Biochemist: The target is CRISPR-associated endoribonuclease Cas2 1, from Archaea.

Target sequence: MLHLVVYDISDDGSRARLAKLLEKFGLQRVQYSAFRGELNPNDREVLARQVGKFVRDDRDCIFIIPLCQRCSSTAIVISNTGVELVKEKGVEFV

Starting minibinder: NNLSSSELRRKEVKLAEAVAVAVAKEPGYSRERKYRIAERAWDIFARKYPGLTEEDKRAFRRAFEKALREAESQ

A model of the two together, with the target as the first chain:
Amino acid sequence: MLHLVVYDISDDGSRARLAKLLEKFGLQRVQYSAFRGELNPNDREVLARQVGKFVRDDRDCIFIIPLCQRCSSTAIVISNTGVELVKEKGVEFV
Amino acid sequence: NNLSSSELRRKEVKLAEAVAVAVAKEPGYSRERKYRIAERAWDIFARKYPGLTEEDKRAFRRAFEKALREAESQ
């Protein structure tokens, strides 16, 4: 499934390392701080776990957004507050 | 973090606009599908950043539509 990964990472070193990791997963840069490519469910989960270390500032955030052909896809948001899952209708789990 | 609320909102809108531009440029997707994906992206950002306003959504949509026109004219 095609994904867009978008991020705002304050530290230049962490931002560069994140970009290298995204390239290692086969994603290609398409915009300032945006990468695009195919991620199967396993690679998506592995990537989500590995990118957490790049979130070091309370302003840092990473979005893993499926470019969905089906409405049931879930976005993953990684920030200083942890990992959040955002479903189609934006329902928040407590 | 010494940024004002206005400055922080500008960064959040710019991040959302980067997503809008990337979606608009996606080859092989119909215009309708690009709009659907852009709306989903906005909902994700609005949930994460509750300070985003309807004005911010309009700015996002304008950036997306501008990028669509540019992509379609190429």

Structural biologist: Every structure and outcome here is a computed prediction, not a measurement.

Biochemist: In round one, does binder variant P27→K/R33→S/R40→L match, exceed or fall short of the starting design's binding?

Structural biologist: It is predicted to far exceed it, and becomes the current lead. In helix 2, R40 hydrogen-bonds to the backbone of target S73, whereas leucine rests against target E88. Position 33 still meets target Q69, and loop position 27 has no lasting contact either way. The binder also shifts, giving E7 a salt bridge to target R59 and K14 a hydrogen bond to the backbone of target Y7, so no single mutation can take the credit.

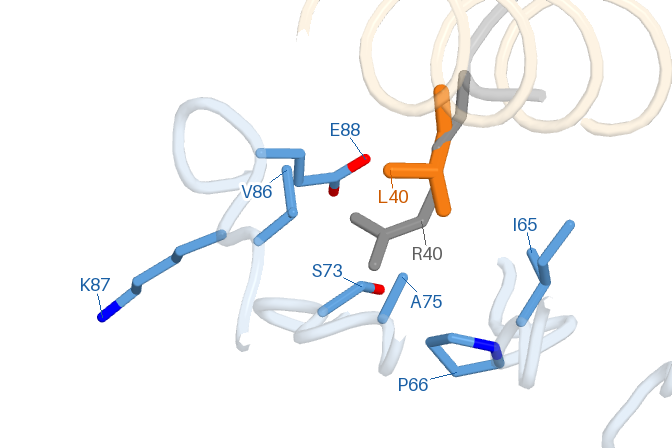
R40→L near target S73 and E88, with the old side chain gray, the new one orange and target residues blue. Only one of the repeated predictions is pictured each time, with dashes for its possible hydrogen bonds; the description keeps to bonds found in a majority of the models.

Biochemist: Is E17→D/K48→M/Y49→R beneficial, detrimental or neutral?

Structural biologist: Strongly detrimental in the prediction, with no reliable placement of the binder. In the lead, loop residue K48 lies against target C61 and V77 and hydrogen-bonds to target S79 and T81. Methionine cannot donate those bonds, which may matter, although the lightly engaged E17 and Y49 change too.

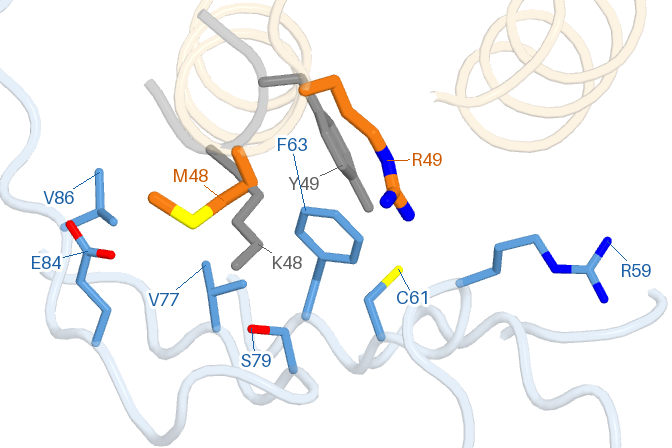
K48→M/Y49→R near target C61, F63, V77 and S79.

Biochemist: Is V19→A/A41→R/K48→H likely to make the binder stickier?

Structural biologist: No, it is predicted to be far less sticky, and its position is uncertain. Alanine may weaken the hydrophobic contact of helix 1's V19 with target L4, while arginine at 41 would put bulk and charge near target I65. The lead's K48 contacts are also at risk.

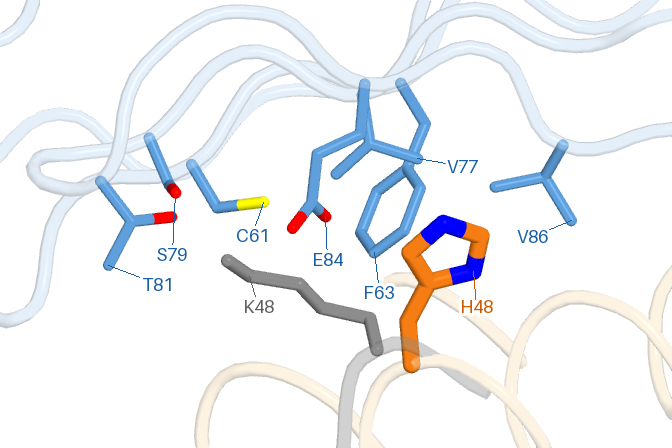
K48→H overlaid on the lead's pose, near target V77, S79 and T81.

Biochemist: With K25→L/I44→A/K48→P, would binding suffer?

Structural biologist: No, predicted binding improves, and this becomes the current lead. P48 gives up lysine's hydrogen bonds but adds target F63 to its contacts with C61 and V77, suggesting that a compact nonpolar ring suits this patch. In helix 2, A44 keeps target V86 while releasing F63 and A75. In helix 1, L25 loses target V30 but stays against target R36, possibly relieving charge repulsion. Their separate contributions are unknown.

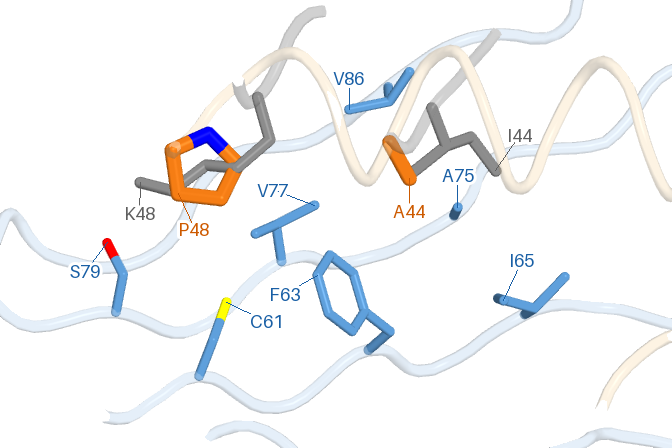
K48→P/I44→A near target C61, F63, V77 and V86.

Biochemist: Does Y29→Q/R36→Y/L40→V reduce the binder's hold?

Structural biologist: Yes, the modelled hold is reduced. Loop residue Y29 lies against target L67 and Q69 and bonds to the L67 backbone; glutamine only grazes L67. Tyrosine at binder position 36 hydrogen-bonds to target E88 but loses arginine's salt bridge and backbone bonds. Valine seems too short to replace L40 against target P66, A75, V86 and E88.

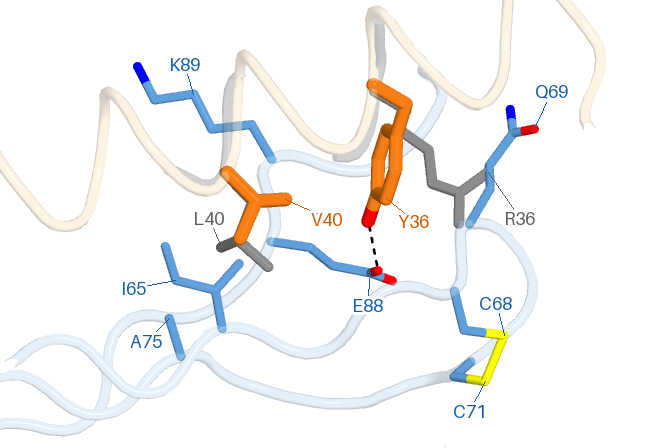
Binder R36→Y/L40→V near target Q69, A75 and E88.

Biochemist: Does L25→R/G28→L/Y29→F match, exceed or fall short of the current lead?

Structural biologist: Its predicted binding falls far short. R25 puts positive charge beside target R36. F29 retains the ring contacts and makes a backbone hydrogen bond to target Q69, but without a hydroxyl it loses the bond to target L67. Position 28 remains peripheral, so repulsion and the missing hydroxyl are plausible causes.

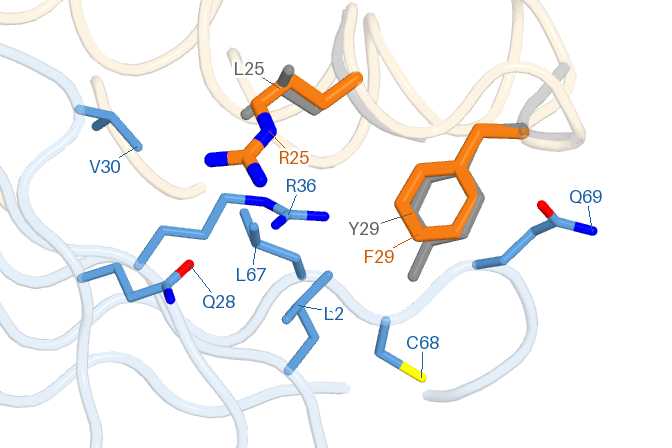
Y29→F/L25→R near target R36, L67 and Q69.

Biochemist: Which label fits I37→Q/L40→D: beneficial, detrimental or neutral?

Structural biologist: Highly detrimental, by prediction, and no dependable complex emerges. In the lead's helix 2, I37 covers target L67, and L40 meets a largely nonpolar patch. Burying an amide and a carboxylate there would probably be costly.

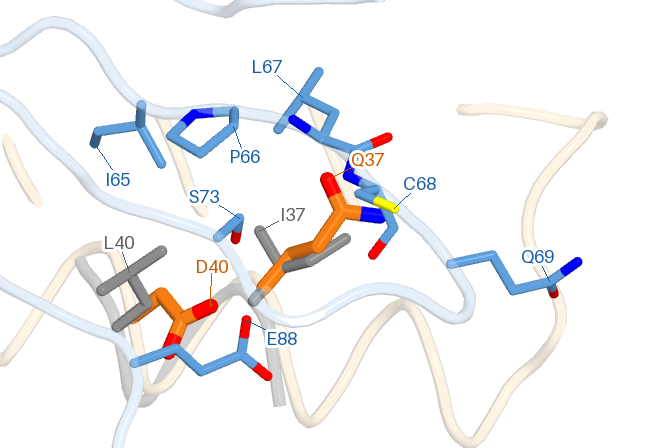
L40→D/I37→Q overlaid on the lead's pose, near target P66, L67 and E88.

Biochemist: Should A22→E/R36→E make the binder stickier?

Structural biologist: No, it is expected to be much less sticky. In helix 1, E22 keeps alanine's contact with target L4 and adds a salt bridge to target R36. However, replacing the binder's own R36 removes its salt bridge to target E88 and its bonds to the backbone of target C68 and Q69. Binder K11, V19 and L25 lose packing too, and the new bridge apparently cannot compensate.

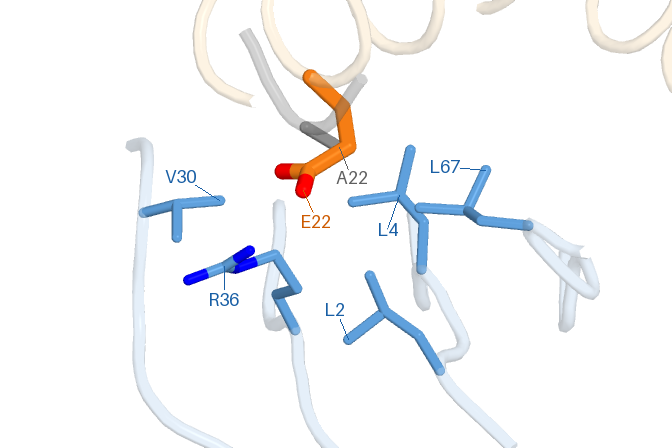
A22→E near target L4 and R36.

Biochemist: Would binding suffer with L3→K/A18→G/L25→F?

Structural biologist: Yes, severely in the prediction, which leaves the binder's placement unresolved. Lysine would replace L3's contact with target R59 with a like charge. Glycine removes the methyl resting on target V6 and may loosen helix 1, while phenylalanine may fit poorly against target R36.

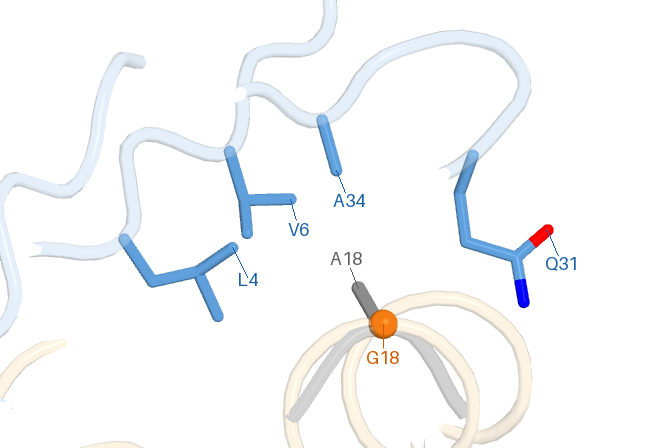
A18→G overlaid on the lead's pose, near target L4 and V6.

Biochemist: Does S33→E/R36→E/A44→I loosen the hold?

Structural biologist: Yes, the predicted hold is far weaker, with no trustworthy pose. Binder S33 and R36 both bond to the backbone of target Q69, and glutamates would be poor substitutes, especially near acidic target E88. Isoleucine is accommodated at 44 in earlier designs, so it need not be to blame.

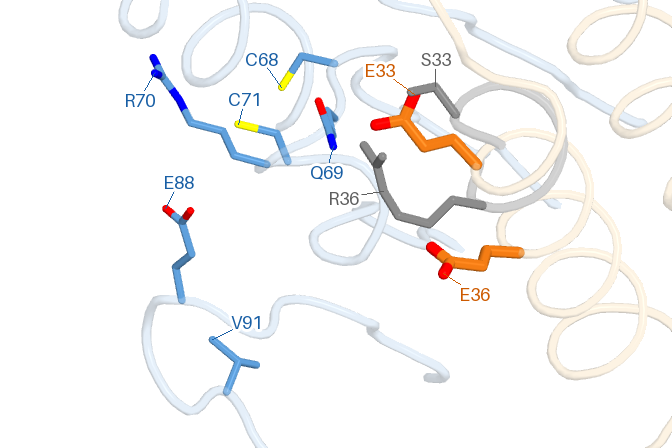
Binder R36→E/S33→E near target C68, Q69 and E88.

Biochemist: Does E7→Q/K14→N/A44→W retain the current lead's binding, exceed it or fall short?

Structural biologist: It is computed to fall far short, without a settled pose. E7 only brushes target R59 in the lead, but K14 in helix 1 forms a salt bridge with target D8 that neutral asparagine cannot make. Tryptophan may also crowd target V86.

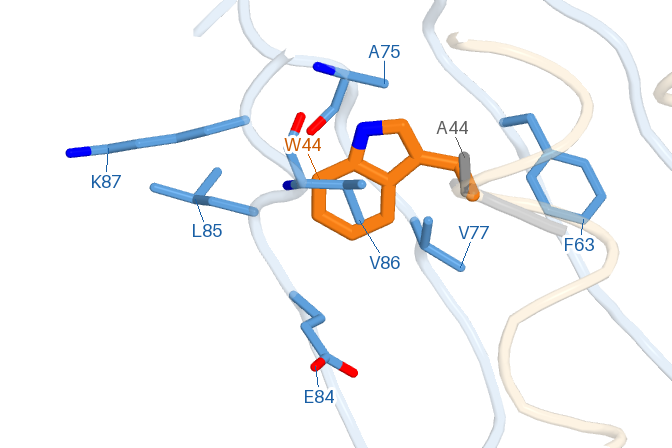
A44→W overlaid on the lead's pose, near target F63 and V86.

Biochemist: How would you label L25→A/Y29→E/R36→E?

Structural biologist: Detrimental to predicted binding. A25 scarcely reaches target R36, E29 loses tyrosine's packing and hydrogen bond at target L67, and binder E36 faces target E88 with a like charge instead of a salt bridge. The contacts don't explain why this loss is milder than in the earlier R36→E rounds.

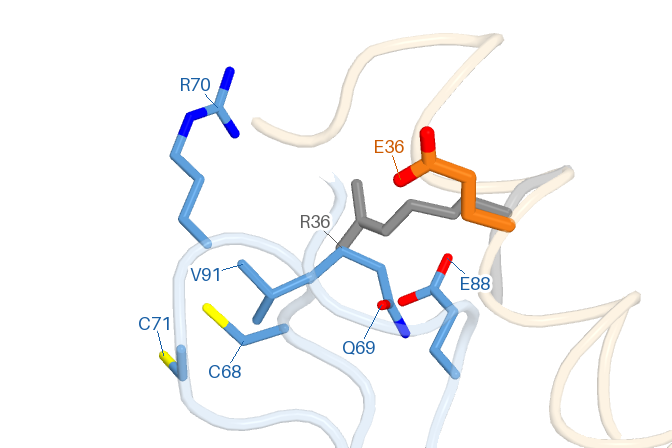
Binder R36→E near target Q69 and E88.

Biochemist: Is A20→G/R47→V likely to be stickier?

Structural biologist: Yes, it is predicted to be stickier, and becomes the current lead. Position 20 in helix 1 has no persistent target contact before or after. At the end of helix 2, V47 still meets target E84 but loses arginine's salt bridge to it and contact with target V86. Binder L15 regains target F63, which may help, though the contacts don't clearly explain the gain.

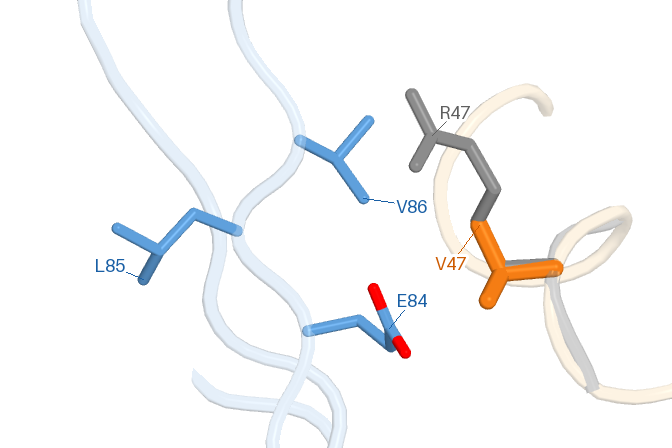
R47→V near target E84 and V86.

Biochemist: If I37→L/Y49→F were made, would binding suffer?

Structural biologist: Yes, predicted binding suffers greatly, and the pose becomes unreliable. Loop residue Y49 only skims target R59, C61 and F63, whereas I37 sits against target L67. Isoleucine's branching may matter there, but a role for the lost hydroxyl cannot be excluded.

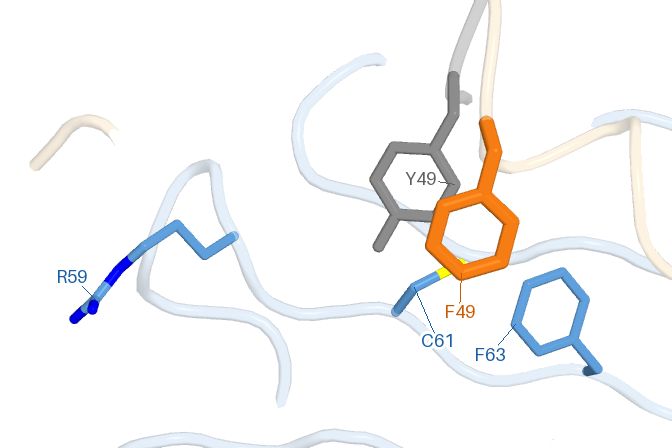
Y49→F overlaid on the lead's pose, near target R59, C61 and F63.

Biochemist: Does A22→T/R36→E/L40→Q weaken the hold?

Structural biologist: Yes, the modelled hold drops sharply. T22 keeps target L4 and adds target R36. Q40 bonds to the backbone of target S73 but gives up leucine's contacts with target V86 and E88, while binder E36 again forfeits arginine's bonds. Those losses probably outweigh the additions.

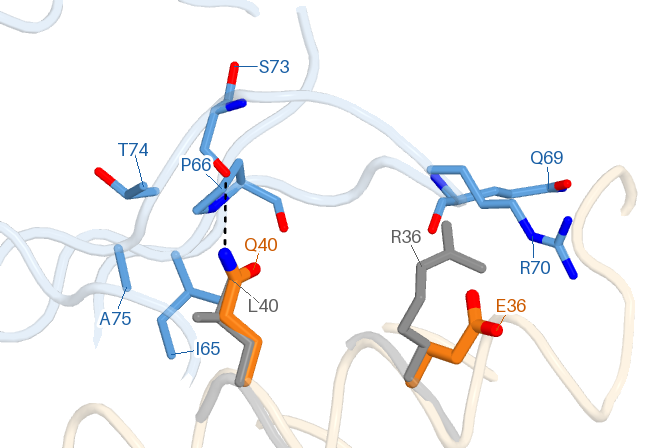
Binder L40→Q/R36→E near target P66, R70, S73 and A75.

Biochemist: Does L15→P/E17→R/D43→L match, exceed or fall short of the current lead?

Structural biologist: It falls far short in predicted binding, with no convincing placement. L15 rests on target V6 and F63, and proline there probably disrupts helix 1. Leucine cannot keep D43's salt bridge to target K89, while E17 has only a marginal contact with target Q31 to lose.

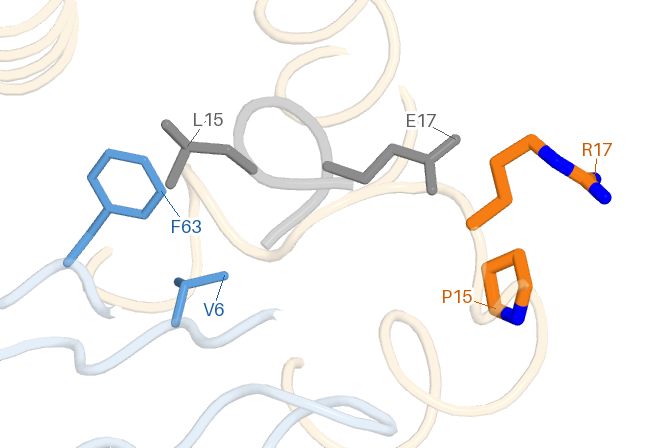
L15→P/E17→R overlaid on the lead's pose, near target V6 and F63.

Biochemist: Which design is best overall?

Structural biologist: The one carrying A20→G/K25→L/P27→K/R33→S/R40→L/I44→A/R47→V/K48→P, which is predicted to bind far better than the start, with a confidently modelled interface.

Final sequence: NNLSSSELRRKEVKLAEAVGVAVALEKGYSRESKYRIAELAWDAFAVPYPGLTEEDKRAFRRAFEKALREAESQ

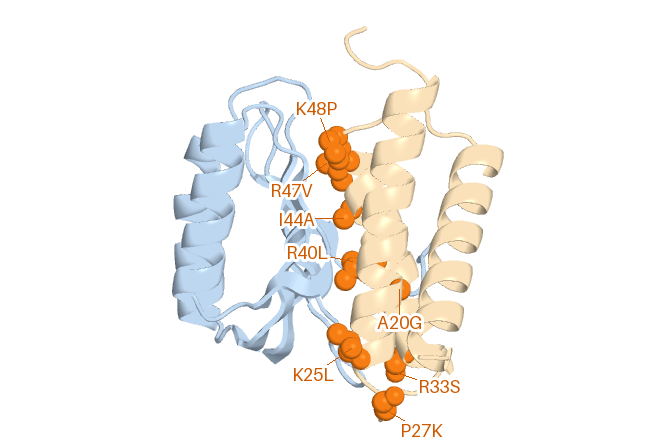
The final complex, with the target pale blue, the binder pale orange and side chains that differ from the start as orange spheres.

Biochemist: What does this target want from a binder?

Structural biologist: The predictions favor nonpolar side chains over its strands: binder L15, A18, V19 and A22 across target L4, V6 and F63; L40 against target P66, A75 and V86; and A44, F45 and P48 around target F63. Binder I37 covers target L67, and uncharged L25 sits beside target R36.

They also favor hydrogen-bond donors, binder Y29, S33 and R36, along the target backbone from L67 to Q69. Complementary charges pair binder K11 and K14 with target D8, E26 with target R36, binder R36 with target E88, and D43 with target K89.

Because the mutations come in groups, individual warnings are inferences. Still, the predictions argue against glutamate at binder position 36, positive charge at 25, polar or shorter residues at 40, replacing Y29 or I37, tryptophan at 44, and helix breakers at contact positions 15 and 18.